# Fitting a minibinder to a Ruminococcus sigma factor

A tyrosine stands on one of this target's helices, offering a flat ring for nonpolar contact and a hydroxyl for hydrogen bonding. Beside it lie a phenylalanine and a spread of charged side chains. The target is an RNA polymerase sigma factor from Ruminococcus, possibly just one domain of it, and the starting design was a 72-residue helical minibinder.

Target sequence: MTDSEICRLLQESPDKGYRALFEEYHGYVYTIVFSVLKNFSSRDVEECTTDVLSDVALSFDAAHNSVIKPYIAAAARNRAIDRYHRLSNDNKVISFDDEVTKHISSSEDTEADVESAEIAKLLLEKIKMLGKPNSDIIIQKYYFGRNSFEIAKILKMNPVTVRSCLRRSMKKLKKFLSDMDITT

Starting binder: MSSSDDSKDEFFKRFSERRIISLFIELGKSKDDKEREKILKKIKLFYRAAFPDDDGGEKLEELKELGEARAR

The predicted pose of the binder on its target:
Amino acid sequence: MTDSEICRLLQESPDKGYRALFEEYHGYVYTIVFSVLKNFSSRDVEECTTDVLSDVALSFDAAHNSVIKPYIAAAARNRAIDRYHRLSNDNKVISFDDEVTKHISSSEDTEADVESAEIAKLLLEKIKMLGKPNSDIIIQKYYFGRNSFEIAKILKMNPVTVRSCLRRSMKKLKKFLSDMDITT
Amino acid sequence: MSSSDDSKDEFFKRFSERRIISLFIELGKSKDDKEREKILKKIKLFYRAAFPDDDGGEKLEELKELGEARAR
């Protein structure tokens, strides 16, 4: 589905636009968010991902814009960074850091869009390089939202084996992300 | 070609259910009227997109109860 087709659906209704954005961009946004939130739960990554997609569905000016991908990539990174700070520093009152953050974010937003897209692509390539069955299991879990029993049924595997493979594969992906400078 | 199969729809619904539940948790914690209105708008979006056939609202009430049960 093209960005132009998604823009048409967004103009029809937010529900249709959100569904289309989810189908086309969920995996892309998930990868960007995961690169920032790698040390937090999969639930935090999922919640941030859907918040990005819903924010775009509710606020993107589809009547005057036809290019969604760079916009949604920037939205994904910005939301993930905001979520990172909230998860790390609950109830923290730091007006001094807020001033520094304002200066940094104004200068980094443009460059962050390009880097976030490249990091997302690298993460997807790493998932594919895990090899079968691990790559299939990760894709089923995080891009299709299936639990270990559902994955086992689809891939004709033992559910205990699927959980074990998930655990090991997540360790490898987290290590890969820790070797990269993905947080700012 | 239409969406590949029922598994994409099941994934979308499952993902949407989890977020709706978590938004009800956030709603129970929120004191700011603007934040609450934004949360409700998102719940409505996810619900209508994922469960268009739930005219009686039973699925939405189920998800609300699950979220409220998990709220502190």

Every structure here was computed, and every binding outcome is a prediction drawn from a modeled interface, not a measurement. Each variant was built on the best design so far, called the parent, and compared with it.

## The aromatic patch

The first variant combined F11R and R70Y, and binding was predicted to be preserved. Binder F11, on helix 1, had rested against target F22, H26 and F144, whereas arginine only grazed F22 and H26. Position 70, on helix 3, made no lasting contact before or after. The ring at 11 appeared dispensable, but the parent stayed.

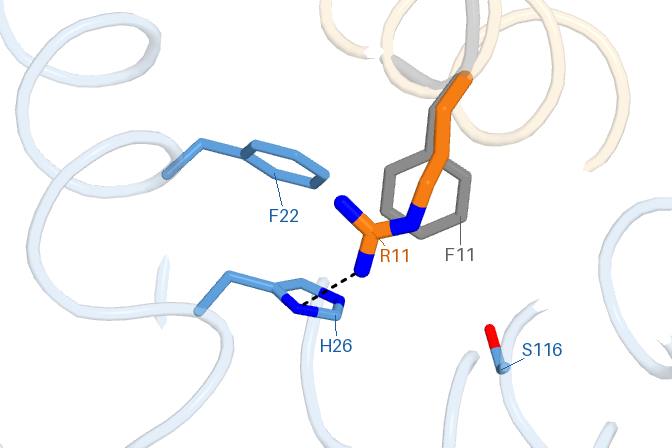
F11R beside target F22, H26 and S116, with the old side chain in gray, the new one in orange and target residues in blue. The close-ups each come from a single predicted structure, whose polar contacts are dashed; only those that persist from model to model count as bonds in the text.

With F46M, on helix 2, predicted engagement of the target intensified. The phenylalanine had touched target Y18, the site's tyrosine, along with S54. Methionine kept Y18 and traded S54 for T50. Its flexible, nonpolar chain may have settled around the tyrosine more easily than a rigid ring could. This variant became the parent.

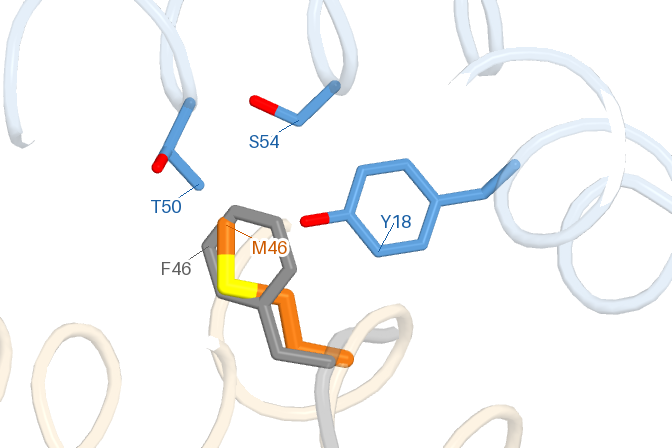
F46M with target Y18, T50 and S54.

When F12D was modeled, the complex was severely destabilized. Binder F12, on helix 1, had nestled against target Y18, R19 and F22, and the aspartate variant could not be placed reliably. A short, charged side chain probably made a poor cover for those rings, even with an arginine nearby.

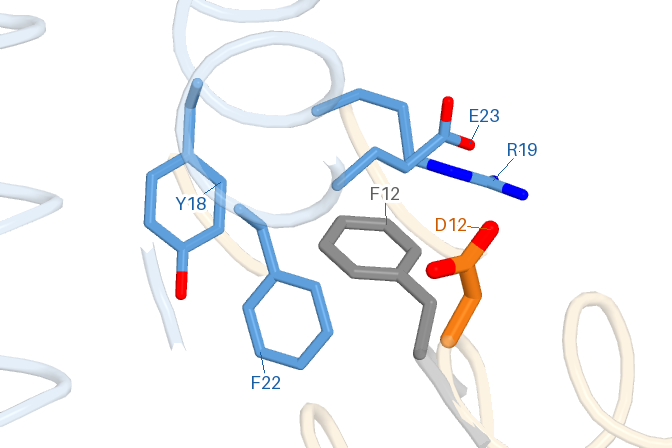
F12D laid onto the parent's pose, with target Y18, R19, F22 and E23.

Under F11A plus F15W, both on helix 1, predicted binding held about level. Position 11 exchanged target F22 and H26 for F144. Binder F15 had touched target F22 and E46, and tryptophan extended that to H26, Y30 and T49. Binder E10 also gained a salt bridge to target R146, though binder R14 came near that same positive charge. Gains and losses may have canceled, and neither edit was kept.

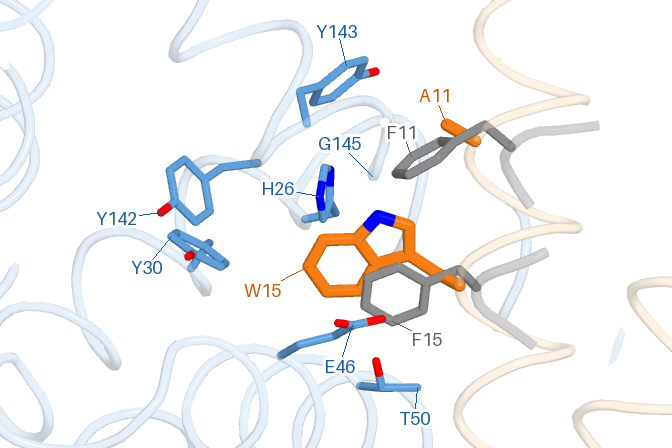
F15W and F11A, with target residues including H26, Y30, E46 and T50.

## Around the target's Y18

Predicted engagement by the variant carrying F12Q and L45F waned sharply. In the parent, binder F12 covered the aromatic patch, while binder L45, on helix 2, sat among target P14, D15, Y18, S54 and L58. No dependable pose emerged. Either a polar amide at 12 or a bulkier ring at 45 could have been responsible.

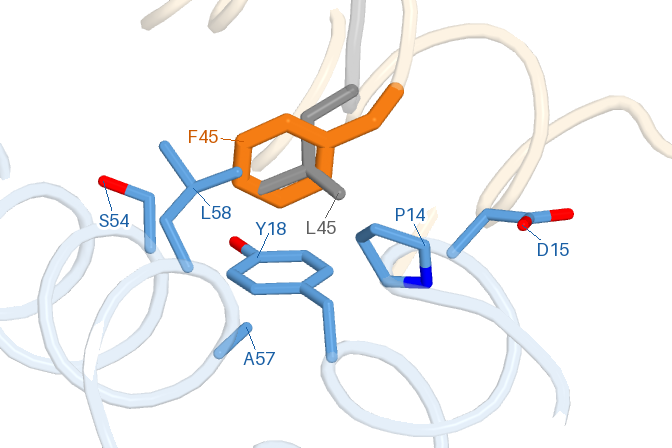
L45F among target P14, D15, Y18, S54, A57 and L58.

When S16N was modeled, the complex was essentially unaffected. The serine on helix 1 had no steady partner, while asparagine reached target Y18 and hydrogen-bonded to it. Such a bond often just replaces one with water, which may explain why the parent was not surpassed.

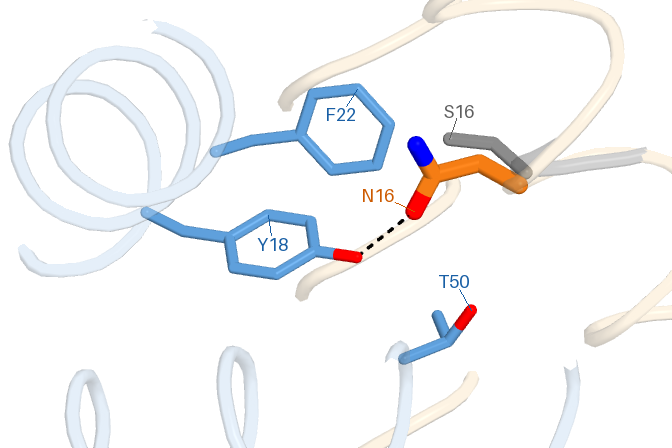
S16N, with the old binder laid onto the new pose, near target Y18, F22 and T50.

## Helix 1, from the acidic edge to the rings

Binding under S22E was predicted to be impaired. Binder S22 had only brushed target E47, and glutamate put a second negative charge beside it. Binder R19 lost its salt bridge to E47, although it gained a hydrogen bond to target T50 and moved away from target R83. Binder F11 also slipped off target H26. Repulsion at this acidic edge was the likeliest cause.

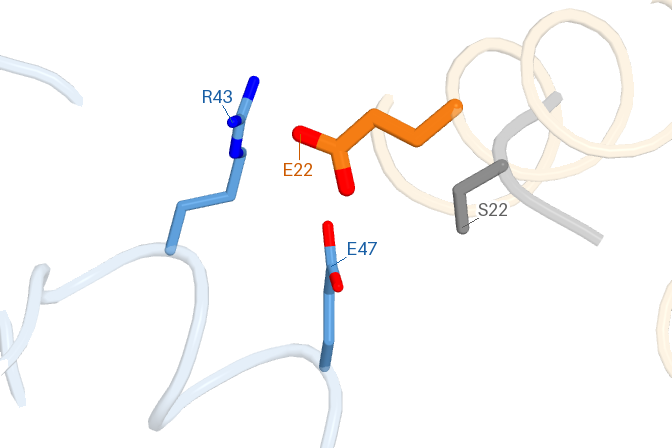
S22E near target R43 and E47.

With F12M, computed engagement waned. Methionine touched the same target residues as phenylalanine, Y18, R19 and F22, and binder A49 even gained a backbone hydrogen bond to target R19. The contacts alone did not explain the decline. A broad, flat ring may simply have filled this spot better than a slender chain.

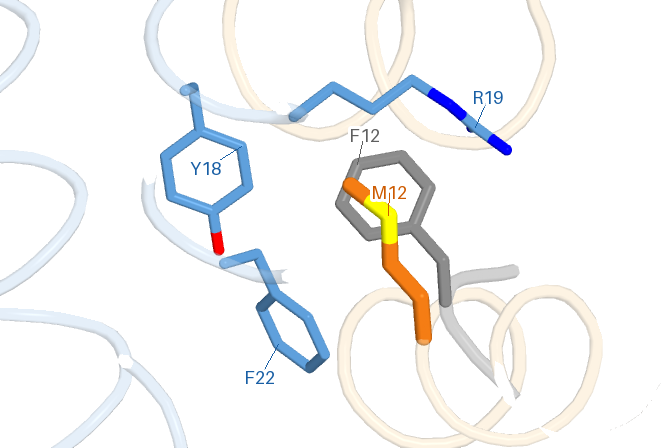
F12M against target Y18, R19 and F22.

## Where the two helices meet the target

When L45F and A49K were modeled together, the complex was heavily destabilized. On helix 2, binder L45 had occupied the space between target P14 and L58, and the small A49 had lain against target D15 and Y18. The variant had no trustworthy placement. Both edits added bulk, so crowding was plausible, despite the attraction lysine might offer D15. Neither could be blamed individually.

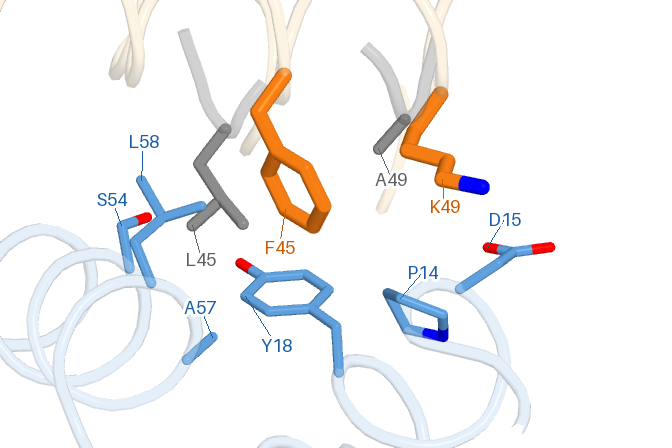
L45F and A49K, with target P14, D15, Y18, S54, A57 and L58.

Under F15M, binding was predicted to be preserved. Methionine maintained the contacts with target F22 and E46, while binder R18 lost its salt bridge to E46. Position 15 apparently did not need an aromatic ring, but the edit offered no advantage and was left behind.

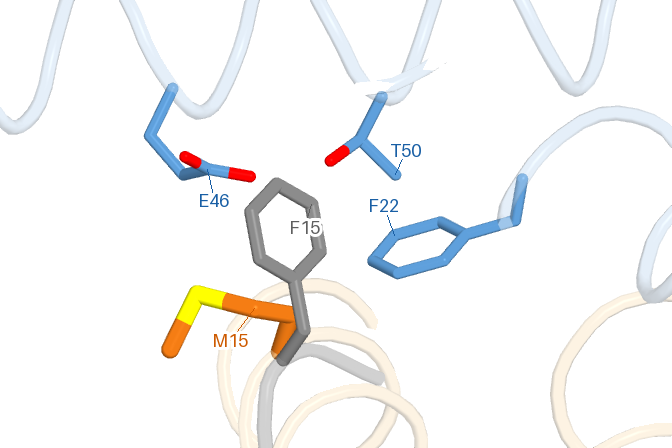
F15M beside target F22, E46 and T50.

Predicted engagement by the F12E variant fell steeply. The parent's fit against target Y18, R19 and F22 gave way to an uncertain pose. Glutamate's extra reach over aspartate brought no rescue, consistent with this spot favoring a broad nonpolar surface.

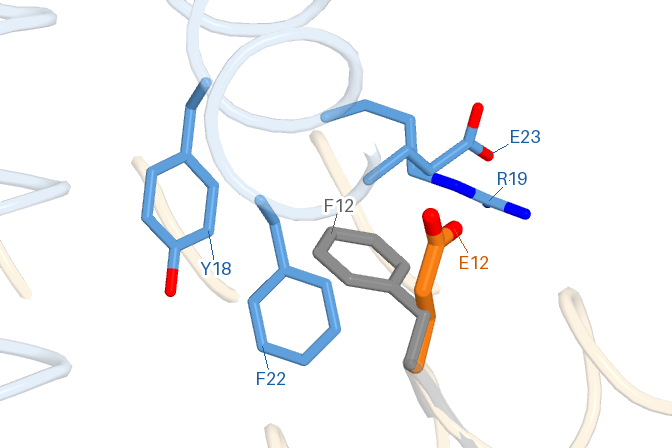
F12E laid onto the parent's pose, with target Y18, R19, F22 and E23.

When R14T and A49M were modeled, the complex was strongly destabilized. Binder R14, on helix 1, had made no steady contact, whereas A49 had sat against target D15 and Y18. Again the binder could not be positioned with confidence. Overfilling the space at 49 seemed likely, though threonine, which is less comfortable in helices, may have contributed.

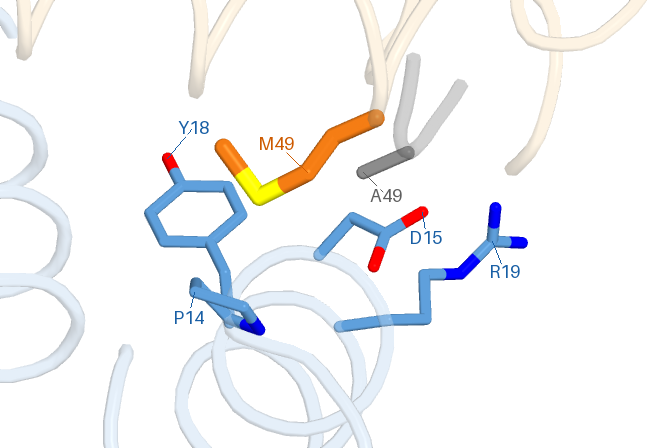
A49M near target P14, D15, Y18 and R19.

## The flank at A112 and the charged rim

Binding under F15I plus G28A, both on helix 1, was predicted to be improved. Isoleucine kept target F22 and E46 and added A112, which binder F11 now touched too. Binder R18 swapped its salt bridge with target E46 for one with D113 and leaned against target R43. Position 28 stayed off the interface, but alanine generally steadies a helix better than glycine. Either edit could have helped, and both passed into the new parent.

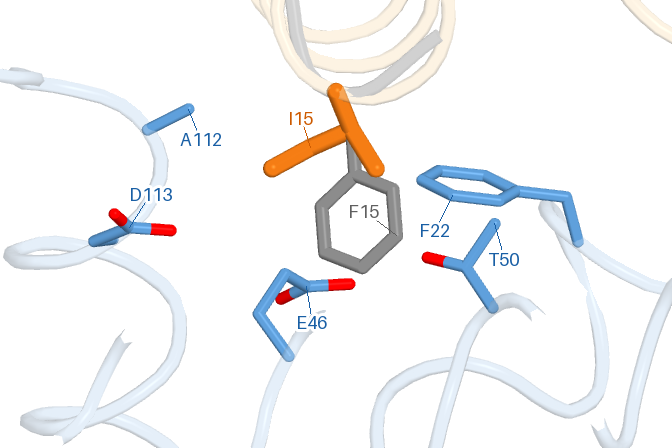
F15I, with the old binder laid onto the new pose, among target F22, E46, T50, A112 and D113.

With R14K and R18K, predicted engagement persisted about unchanged. Binder R14 had skimmed target A112, and binder R18 had paired with target D113 while lying against the like-charged R43. Neither lysine held a steady contact, and binder F11 lost A112. Relief from repulsion may have offset the lost salt bridge. The parent kept its arginines.

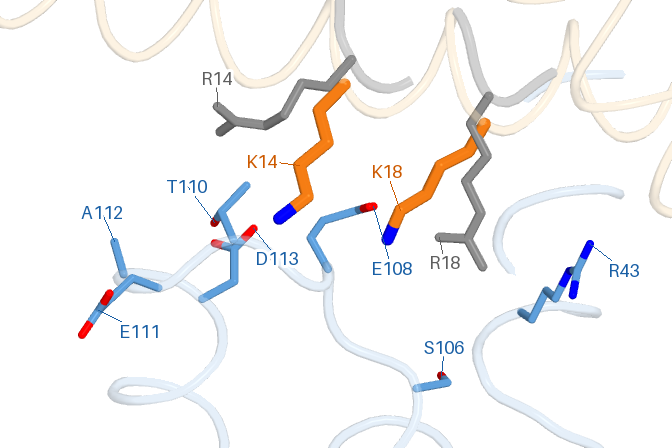
R18K and R14K, with target residues including R43, A112 and D113.

When K42I was modeled, the complex was largely unaffected. Binder K42, on helix 2, had formed salt bridges with target D51 and D55, while isoleucine made only glancing contact with target S54 and L58. Exposed charge pairs compete with water, so these may have been worth little. The edit was not adopted.

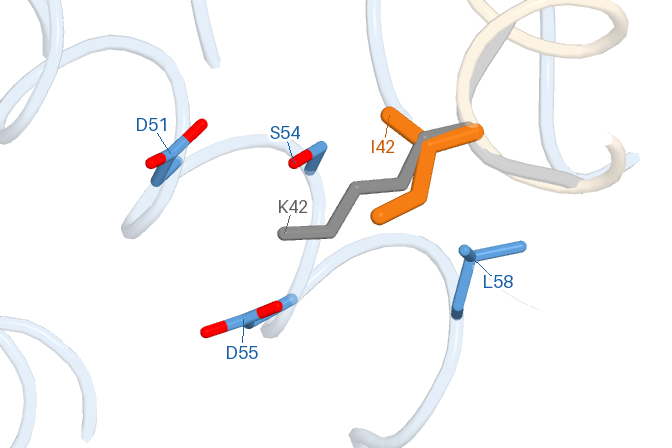
K42I near target D51, S54, D55 and L58.

## What this target wants

The best design carried F46M, F15I and G28A. It was predicted to bind far better than the starting design, with a confidently modeled interface.

Final binder: MSSSDDSKDEFFKRISERRIISLFIELAKSKDDKEREKILKKIKLMYRAAFPDDDGGEKLEELKELGEARAR

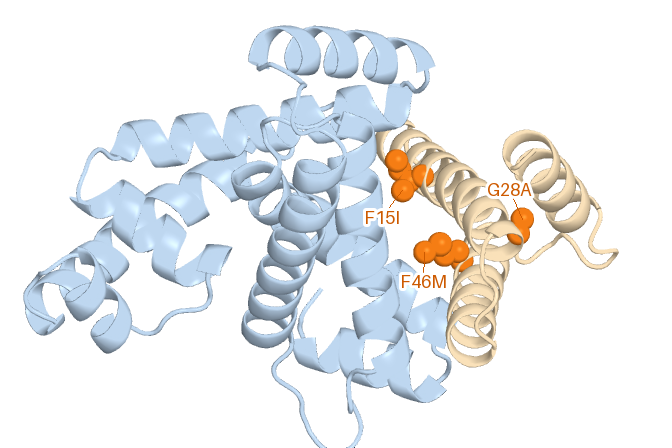
The final complex, with the target in pale blue, the binder in pale orange and side chains that differ from the start as orange spheres.

The predictions favor a close nonpolar fit around target Y18 and F22. At binder position 12, phenylalanine did best: methionine fell short and acids fared much worse. At 46, they favor flexible methionine over phenylalanine. They also support keeping leucine at 45 and alanine at 49, since every variant that enlarged either did badly, although always with another edit present.

Binder position 15 accepted several nonpolar side chains, with isoleucine favored in combination with alanine at 28, and position 11 was forgiving. The salt bridges from binder R18 and K42 appeared expendable, and an added hydrogen bond from position 16 brought no clear gain. The predictions argue against losing the ring at 12, adding bulk at 45 or 49, and placing a negative charge at 22, beside target E47.